Student: The target is a CBS domain-containing protein from bacteria, with this sequence: MLQRTSDLRSPLAARAGAPRSASPPPPSHGADMYKLPTVRQFMDRFVDTVPPDMDVLDAVDYLLAKRVTGVPVVTAPGEMVGILTETDCLKLLAKGADHDMPRGKVSDFMTVEIETIPSKMDIYYAAGIFLHANFRRLPVVDDGKLVGVITRFDILRAISGGLGRG
The starting binder, a three-helix miniprotein, has this sequence: QSILQKLAKEAKKVYNEMIEDIDENPELSDEEKEKLKKKLKDFFKYMEENKEEFEEKYGEDFFPDEMFEEILQ

Backbone model:
Amino acid sequence: MLQRTSDLRSPLAARAGAPRSASPPPPSHGADMYKLPTVRQFMDRFVDTVPPDMDVLDAVDYLLAKRVTGVPVVTAPGEMVGILTETDCLKLLAKGADHDMPRGKVSDFMTVEIETIPSKMDIYYAAGIFLHANFRRLPVVDDGKLVGVITRFDILRAISGGLGRG
Amino acid sequence: QSILQKLAKEAKKVYNEMIEDIDENPELSDEEKEKLKKKLKDFFKYMEENKEEFEEKYGEDFFPDEMFEEILQ
């Protein structure tokens, strides 16, 4: 049972002591030294997804055609319930080599223990998460709903915003 | 100790992969690459210089000193 990821709205709460129920307040000294950019400002809102009830072999074909390492699994109302990863697909294909290809839905084979972050997290904290766990990209989830994906390249884009590149 | 050093070295490895992402970008000139690498280092230096503010927001040991020492050396 993968209960520690059942709250899809929380980032990994390992060492960072993520906020319990509300966003952290701004610093109390009057004004922020920087106007801290947020994940929302740099995340990609156009995210390919698959539904949990999709035939898993069709979803494998989709993921392979898109050449991505994983695809969020999202219900019709927009709730993120898992990720179908390249590793999940490889495990499926390896089982097919031993006997008939397994049948079922994406929800039967997807990874349900997922790392997500909220869209209002500041970029400094998000950069720390990428360093701690070597993620290349993370789903952005607000109130259980997928709202985007942020990558290490998006972090670099946020950092470069003061360089005047256009 | 050795656990903290291993974590710091893993963070340095990820930092170096971000440097490689910059170096491998064909749309950046050599001058733009160096400027962006400096910005990346300054970004983490800002975190170190404001560590108390980040610890207040996110808890102690969010970024241990060993990680900053490896990244910013």
Everything said here about structure or binding is a computed inference, not an observation. The first mutation is Y58N. Y58 sits in the binder's helix 2, where it hydrogen-bonds to the target's D122 and packs on D122 and Y125. Can asparagine stand in for it?

Tutor: The mutant comes out behind in the prediction, so the starting design remains the best design so far. The model finds no placement for N58 that it trusts, so its new contacts can't be read. Asparagine is polar but has no ring, so it probably covers Y125 less well.

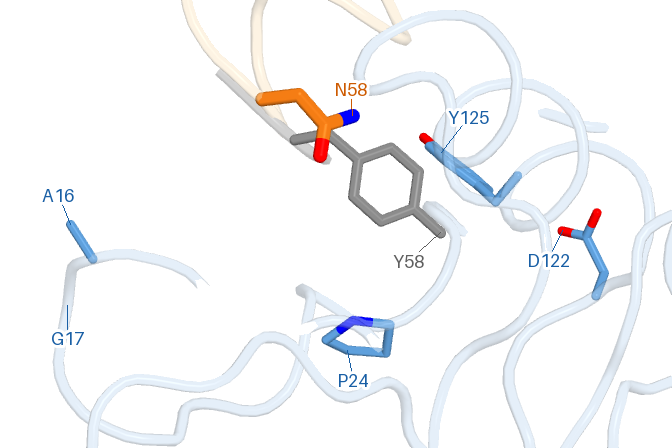
Close-up of Y58N, with the old side chain in gray, the new one in orange and target residues including D122 and Y125 in blue. Only one of the repeated predictions is pictured each time, with dashes for its possible hydrogen bonds; the text goes by what most predictions agree on, which may be fewer bonds.

Student: Next is F43I, also in helix 2. F43 packs on the target's I123, Y124, A127 and I159, all in helices. Isoleucine is hydrophobic too, so is that enough?

Tutor: The mutation is disfavored by the calculation, and F43 stays. Again the modelled position of the new side chain is too uncertain to interpret. A likely reason is size: isoleucine is smaller than phenylalanine and has no aromatic ring to fill the space among those four residues.

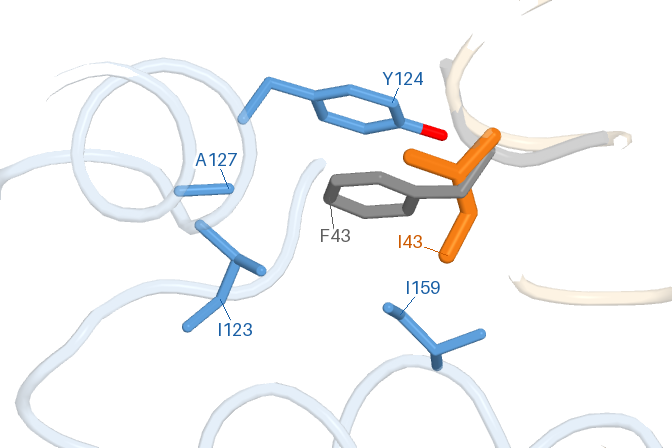
Close-up of F43I beside the target's I123, Y124, A127 and I159.

Student: Now E10Q, in helix 1. E10 has no steady contact with the target. Does losing its negative charge matter?

Tutor: Predicted affinity is higher, and Q10 is carried forward into a new best design. Q10 only grazes the target's L131, H132, A133 and N134, while elsewhere the binder's K57 gives up its salt bridge with D122. The mutation removes a charge, but contacts this light don't really explain the gain.

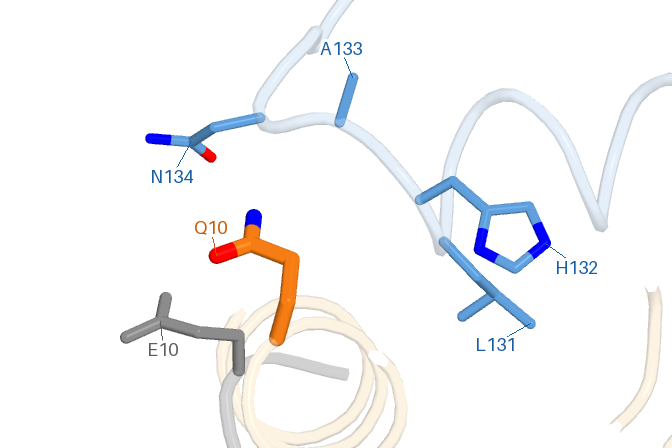
Close-up of E10Q near the target's L131, H132, A133 and N134.

Student: Four mutations come together next: M18E/F54Y/K57G/M67L. In the best design so far, M18 in helix 1 packs on the target's L156. In helix 2, F54 packs on Y124 and K57 now rests on P27. M67, in helix 3, lightly touches L131.

Tutor: The modelled interface deteriorates badly, and the mutant is dropped. None of the four new side chains is placed with confidence. One plausible problem is E18, which would bring a charge to the nonpolar L156, but the four effects can't be separated.

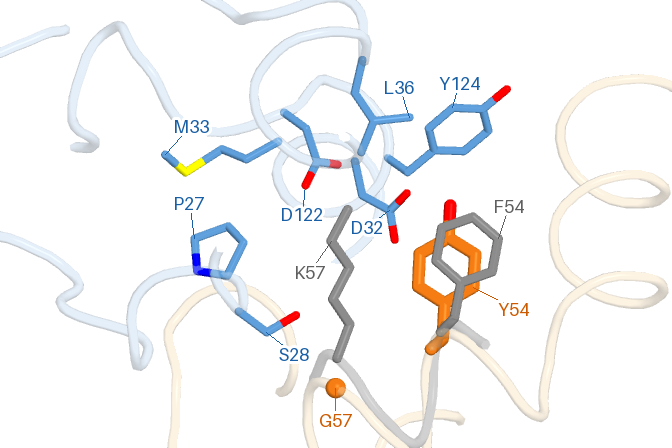
Close-up of F54Y and K57G, with target residues including P27, L36, D122 and Y124.

Student: Then L7I/Y46F/K57M. L7, in helix 1, grazes the target's H132. In helix 2, Y46 packs on Y124 and K57 on P27. Two of these mutations remove a polar group or a charge.

Tutor: This mutant comes out ahead in the prediction, and all three mutations are kept. I7 now packs on the target's L2 and H132, and F46 on M33 and Y124, while M57 lightly meets P26 and M33. The binder shifts, and Q10 now packs on H132. Less polar side chains may suit these surroundings better, though no single mutation can claim the credit.

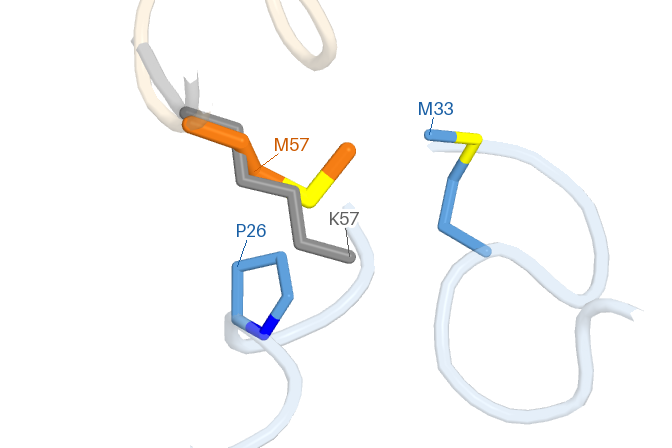
Close-up of K57M near the target's P26 and M33.

Student: I7L/E17N/M47F puts leucine back at position 7. I7 packs on the target's L2 and H132. E17, in helix 1, forms a salt bridge with R152, and M47, in helix 2, packs on Y124.

Tutor: Predicted affinity is much lower, so the best design so far keeps I7, E17 and M47. L7 merely brushes H132. N17 packs on R152 and hydrogen-bonds to N134, and F47 reaches both Y124 and A127. The pose shifts, and M67 gains packing on H132. Asparagine has no charge with which to keep the salt bridge to R152, which may be part of the cost.

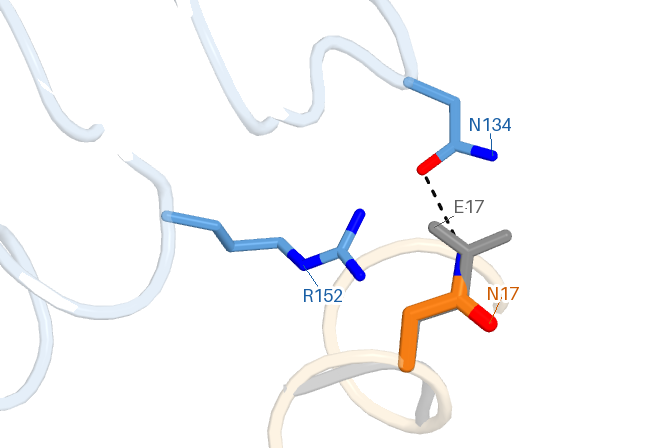
Close-up of E17N near the target's N134 and R152.

Student: K35E is a single mutation in helix 2. K35 has no steady contact with the target. Could reversing its charge still matter?

Tutor: Hardly: the mutant is about level with the best design so far in the prediction, and it isn't carried forward. E35 has no steady contact either. The pose does shift, and F43 loses its packing on I123. With no partner nearby before or after, the charge at position 35 probably has little to act on.

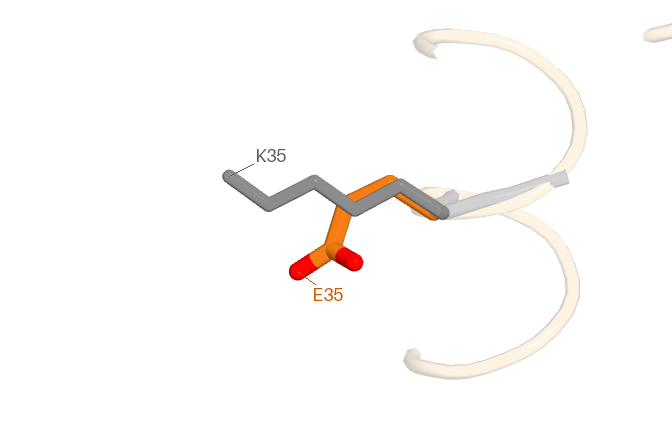
Close-up of K35E, where no target residue is close enough to be drawn.

Student: What about E17Q/F43H/F44M/M57L? E17 has its salt bridge with the target's R152, and F43 packs on I123, Y124, A127 and I159. F44, its neighbor in helix 2, packs on L131, and M57 lightly touches P26 and M33.

Tutor: The combination is strongly disfavored by the calculation, and all four original residues stay. The model gives no reliable position for any replacement. Histidine is more polar than phenylalanine, so H43 may suit that largely nonpolar group poorly, but the other three mutations could contribute just as much.

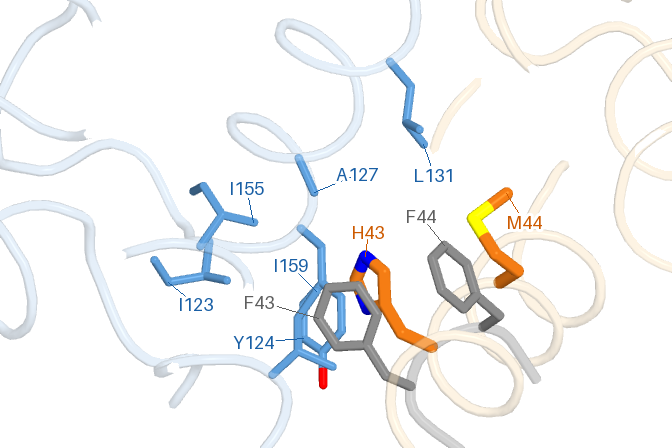
Close-up of F43H and F44M, with target residues including I123, Y124, L131 and I159.

Student: A11L/N50L/F62V adds bulk at two positions and trims a third. A11, in helix 1, packs on the target's L131, and N50, in helix 2, on M33. F62, in the loop before helix 3, packs on Y125, G128 and H132, and its backbone hydrogen-bonds to H132.

Tutor: It falls far behind in the prediction, so the best design so far is unchanged. The new side chains have no dependable placement. Valine is much smaller than phenylalanine and not aromatic, so V62 would probably cover less of the target there. The two leucines may also have played a part.

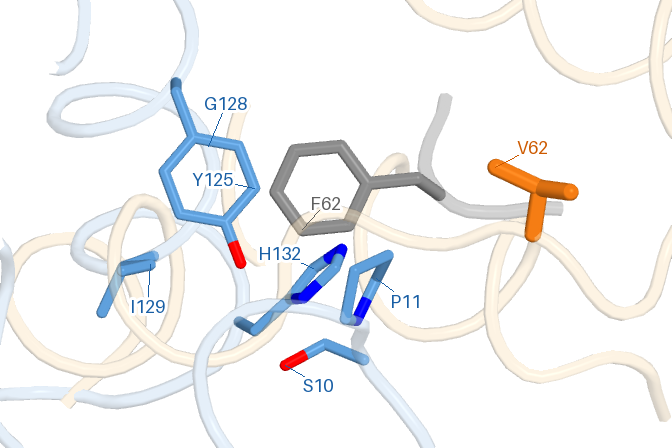
Close-up of F62V, with target residues including Y125, G128 and H132.

Student: M18I/F44W/F63W goes the other way on size at two positions. M18 packs on the target's L156, F44 on L131, and F63, in the same loop as F62, on G128.

Tutor: The modelled interface is far worse, and none of the three is adopted. Their new contacts can't be read with any confidence. Tryptophan is larger than phenylalanine, so one or both may be too bulky for the space, but the mutant can't show which mutation does the damage.

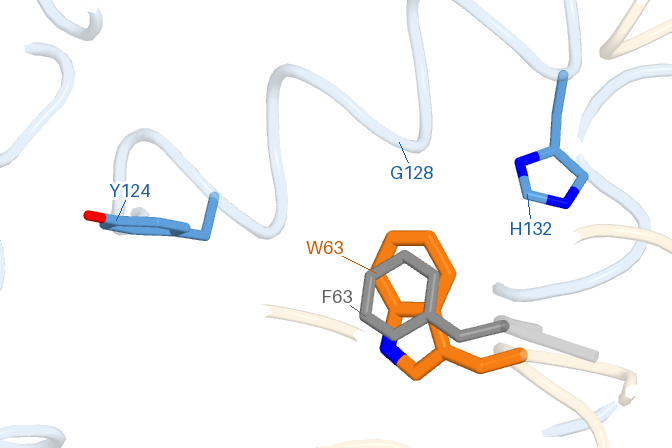
Close-up of F63W near the target's Y124, G128 and H132.

Student: Next comes E17A/I22R/M57F/F62M. E17 pairs with the target's R152, I22 in helix 1 packs on L156, and M57 lightly touches P26 and M33. F62 packs on Y125, G128 and H132, with its backbone hydrogen bond to H132.

Tutor: Predicted affinity drops sharply, and the mutant is set aside. The binder settles in a different pose. A17 and R22 have no steady contact, F57 packs on P27, and M62 keeps only Y125. Arginine's charge is a poor match for the nonpolar L156, a likely contributor among four.

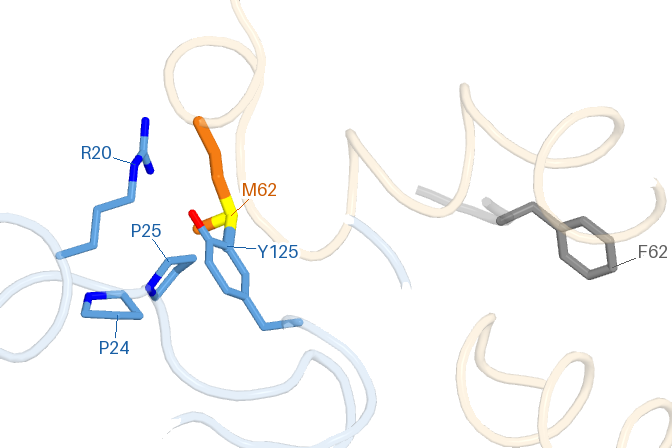
Close-up of F62M, with target residues including P24, P25 and Y125.

Student: F63L/M67E is a pair. F63 packs on the target's G128, and M67 lightly touches L131.

Tutor: The pair comes out far behind in the prediction, so F63 and M67 remain. Neither new residue gets a position the model trusts. E67 would place a negative charge near the nonpolar L131, which is a reasonable suspect, but F63L isn't tested apart from it.

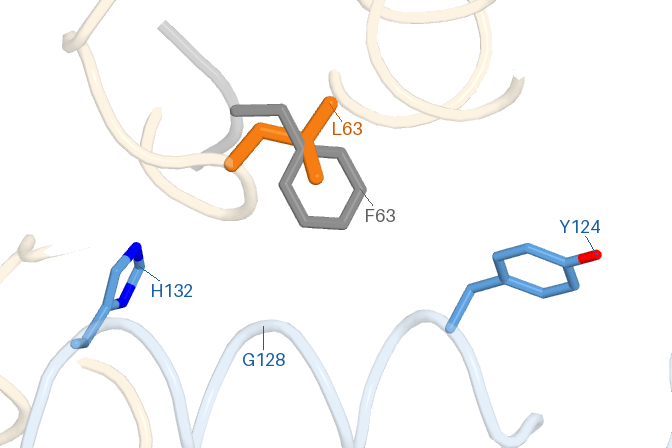
Close-up of F63L near the target's Y124, G128 and H132.

Student: E17Y/M18I/Y58L returns to position 58. E17 has its salt bridge with the target's R152, M18 packs on L156, and Y58 hydrogen-bonds to D122 and packs on Y125.

Tutor: This mutant is heavily disfavored by the calculation, and the best design so far stands. All three replacements are left without a clear modelled position. Leucine's side chain can't form hydrogen bonds, so L58 would lose the link to D122. How much of the drop that explains is unknown.

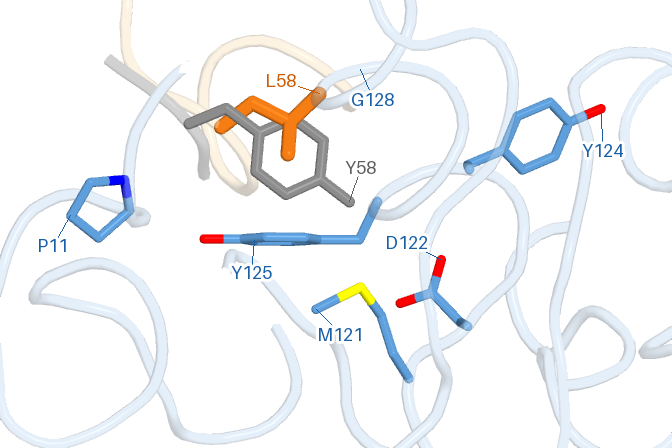
Close-up of Y58L, with target residues including M121, D122 and Y125.

Student: D21E/F46L/F54A keeps a negative charge at 21. D21, in helix 1, forms a salt bridge with the target's R152. F46 packs on M33 and Y124, and F54 now packs on M33, L36 and Y124.

Tutor: The modelled interface deteriorates greatly, and the mutations are not kept. No replacement is placed well enough to describe. Alanine is so much smaller than phenylalanine that A54 could cover little of those three target residues. Whether D21E is harmful by itself remains open.

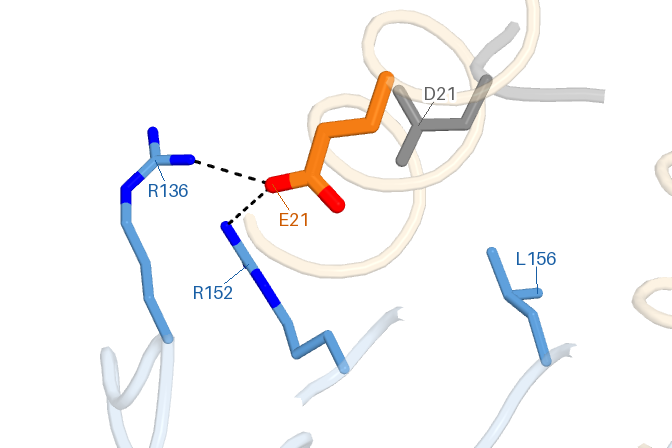
Close-up of D21E near the target's R136, R152 and L156.

Student: L36H is a single mutation in helix 2. The binder's L36 packs on the target's S160. Would a more polar residue do better beside a serine?

Tutor: The prediction shows no real difference, so the binder's L36 stays. H36 hydrogen-bonds to S160 and packs on L156, but the pose shifts and F43 loses I123. The new polar contact and the lost nonpolar one may roughly offset each other.

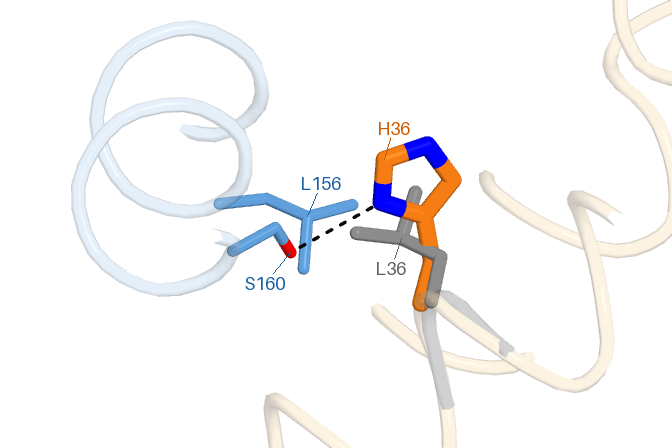
Close-up of L36H near the target's L156 and S160.

Student: E17D/F54N/M57R/I71K makes four changes. E17 pairs with the target's R152, F54 packs on M33, L36 and Y124, and M57 grazes P26 and M33. I71, in helix 3, has no steady contact.

Tutor: It ends up far behind in the prediction, and nothing is carried forward. The model can't settle where any of the four goes. N54 would be small and polar where phenylalanine had packed on three large side chains, a probable weakness, though not one this mutant isolates.

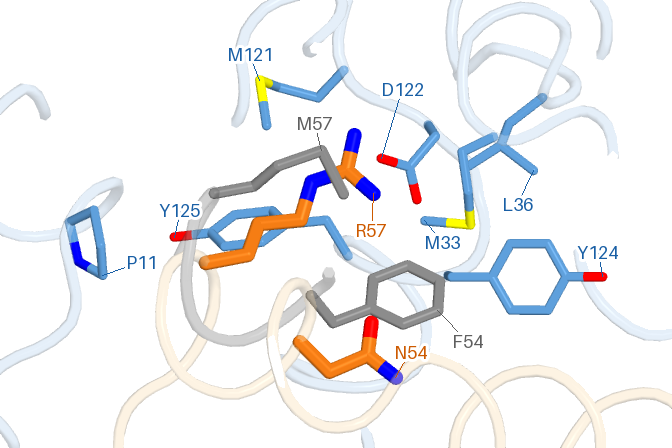
Close-up of F54N and M57R, with target residues including M33, L36, D122 and Y124.

Student: E53F/F54W changes two neighbors in helix 2. E53 packs on the target's M33, and F54 on M33, L36 and Y124.

Tutor: Predicted affinity is higher, and the pair joins the best design so far. F53 packs on the target's L36 and W54 on Y124. As the pose shifts, Q10 hydrogen-bonds to the backbone of A133 and V14 packs on R152, while I22 loses L156. Uncharged F53 probably suits the nonpolar L36 better than glutamate would, but the two mutations can't be credited separately.

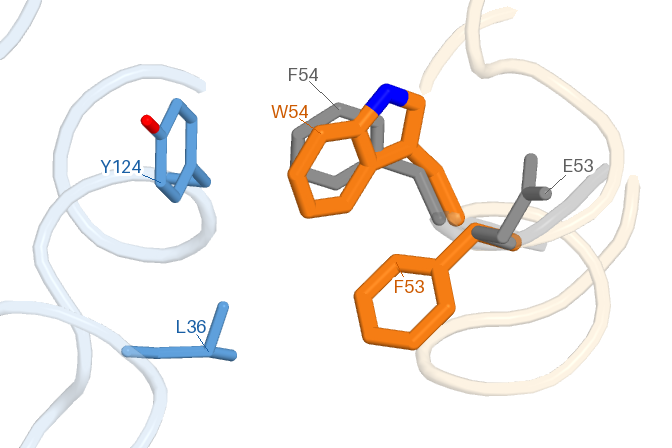
Close-up of E53F and F54W near the target's L36 and Y124.

Student: F63Y/M67Q comes next. F63 packs on the target's G128, and M67 lightly touches L131. Tyrosine at least keeps the ring.

Tutor: Even so, the calculation strongly disfavors the pair, and both original residues stay. The new side chains have no trustworthy placement. Both mutations add polarity in a region where the contacts are nonpolar, which may be the trouble, but either could be the main cause.

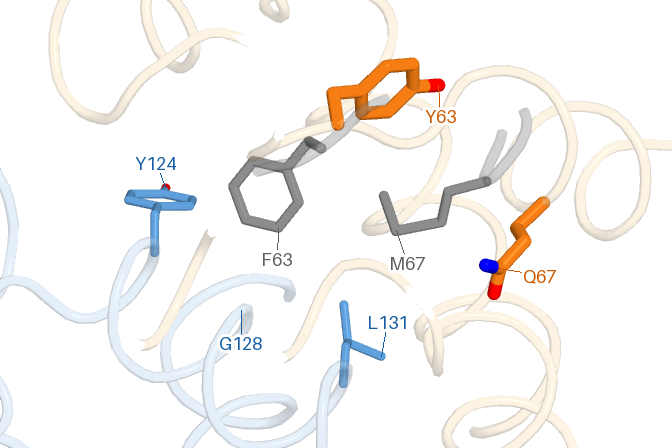
Close-up of F63Y and M67Q near the target's Y124, G128 and L131.

Student: E17M/N25M/P26E/F53M gives up the salt bridge between E17 and the target's R152. N25 and P26, in the loop after helix 1, have no steady contact, and F53 packs on the target's L36.

Tutor: The mutant comes out ahead in the prediction and becomes the best design so far. M17 still packs on R152, M25 reaches F153 and L156, and M53 packs on Y34 and L36, while E26 touches nothing steadily. The pose shifts: I22 regains L156, F43 adds L163 and M67 adds H132, but I7 loses H132, Q10 its bond to A133, and V14 its packing on R152. The new nonpolar contact from M25 is a likely help, though the four mutations arrive together.

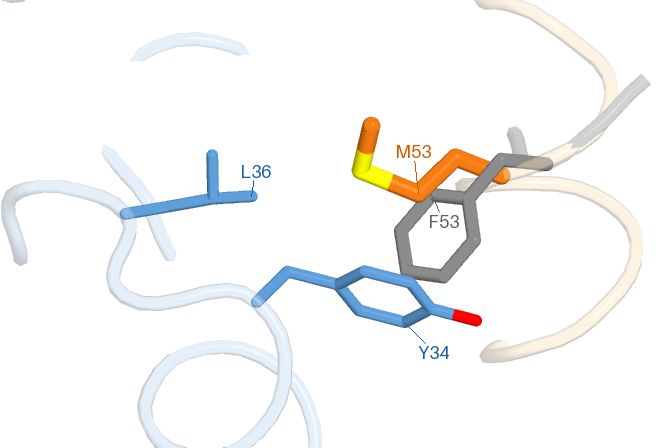
Close-up of F53M near the target's Y34 and L36.

Student: Which design is best overall, and what is its sequence?

Tutor: That last mutant is, and it is predicted to be far better than the starting design. Its sequence is: QSILQKIAKQAKKVYNMMIEDIDEMEELSDEEKEKLKKKLKDFFKFMEENKEMWEEMYGEDFFPDEMFEEILQ

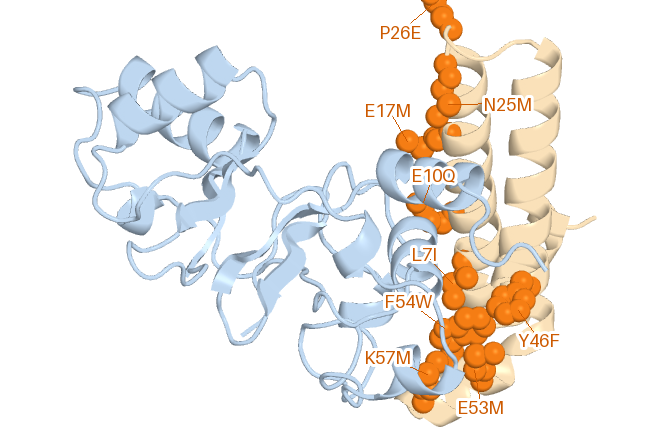
The whole final complex, with the target in pale blue, the binder in pale orange and the side chains that differ from the start as orange spheres.

Student: So what does this target want from a binder?

Tutor: Above all, the predictions favor a broad nonpolar face on helices 1 and 2. F43 is central, packing among I123, Y124, A127, I155, I159 and L163; isoleucine alone was disfavored there. Y58 should keep both its ring, for Y125, and its hydrogen bond to D122. Position 54 wants a large aromatic: tryptophan came in with a favored pair, while tyrosine, alanine and asparagine appeared only in disfavored groups.

Around L156, nonpolar M18, I22 and M25 fit well. R152 can be met by D21's salt bridge, and position 17 needn't be charged, since methionine there belongs to the best design. Q10 is the one helpful mutation seen on its own.

At the other end, F62, F63 and M67 cover Y125, G128, L131 and H132, and every group that altered them fared much worse. Methionine at 53 and 57 also suits the final interface, near Y34.

What to avoid, then, is shrinking F43, losing Y58 and, with less certainty, putting charge against L156 or L131. Positions 35 and 36 look more tolerant. Most other lessons rest on mutations made together, so they are best treated as leads to test one at a time.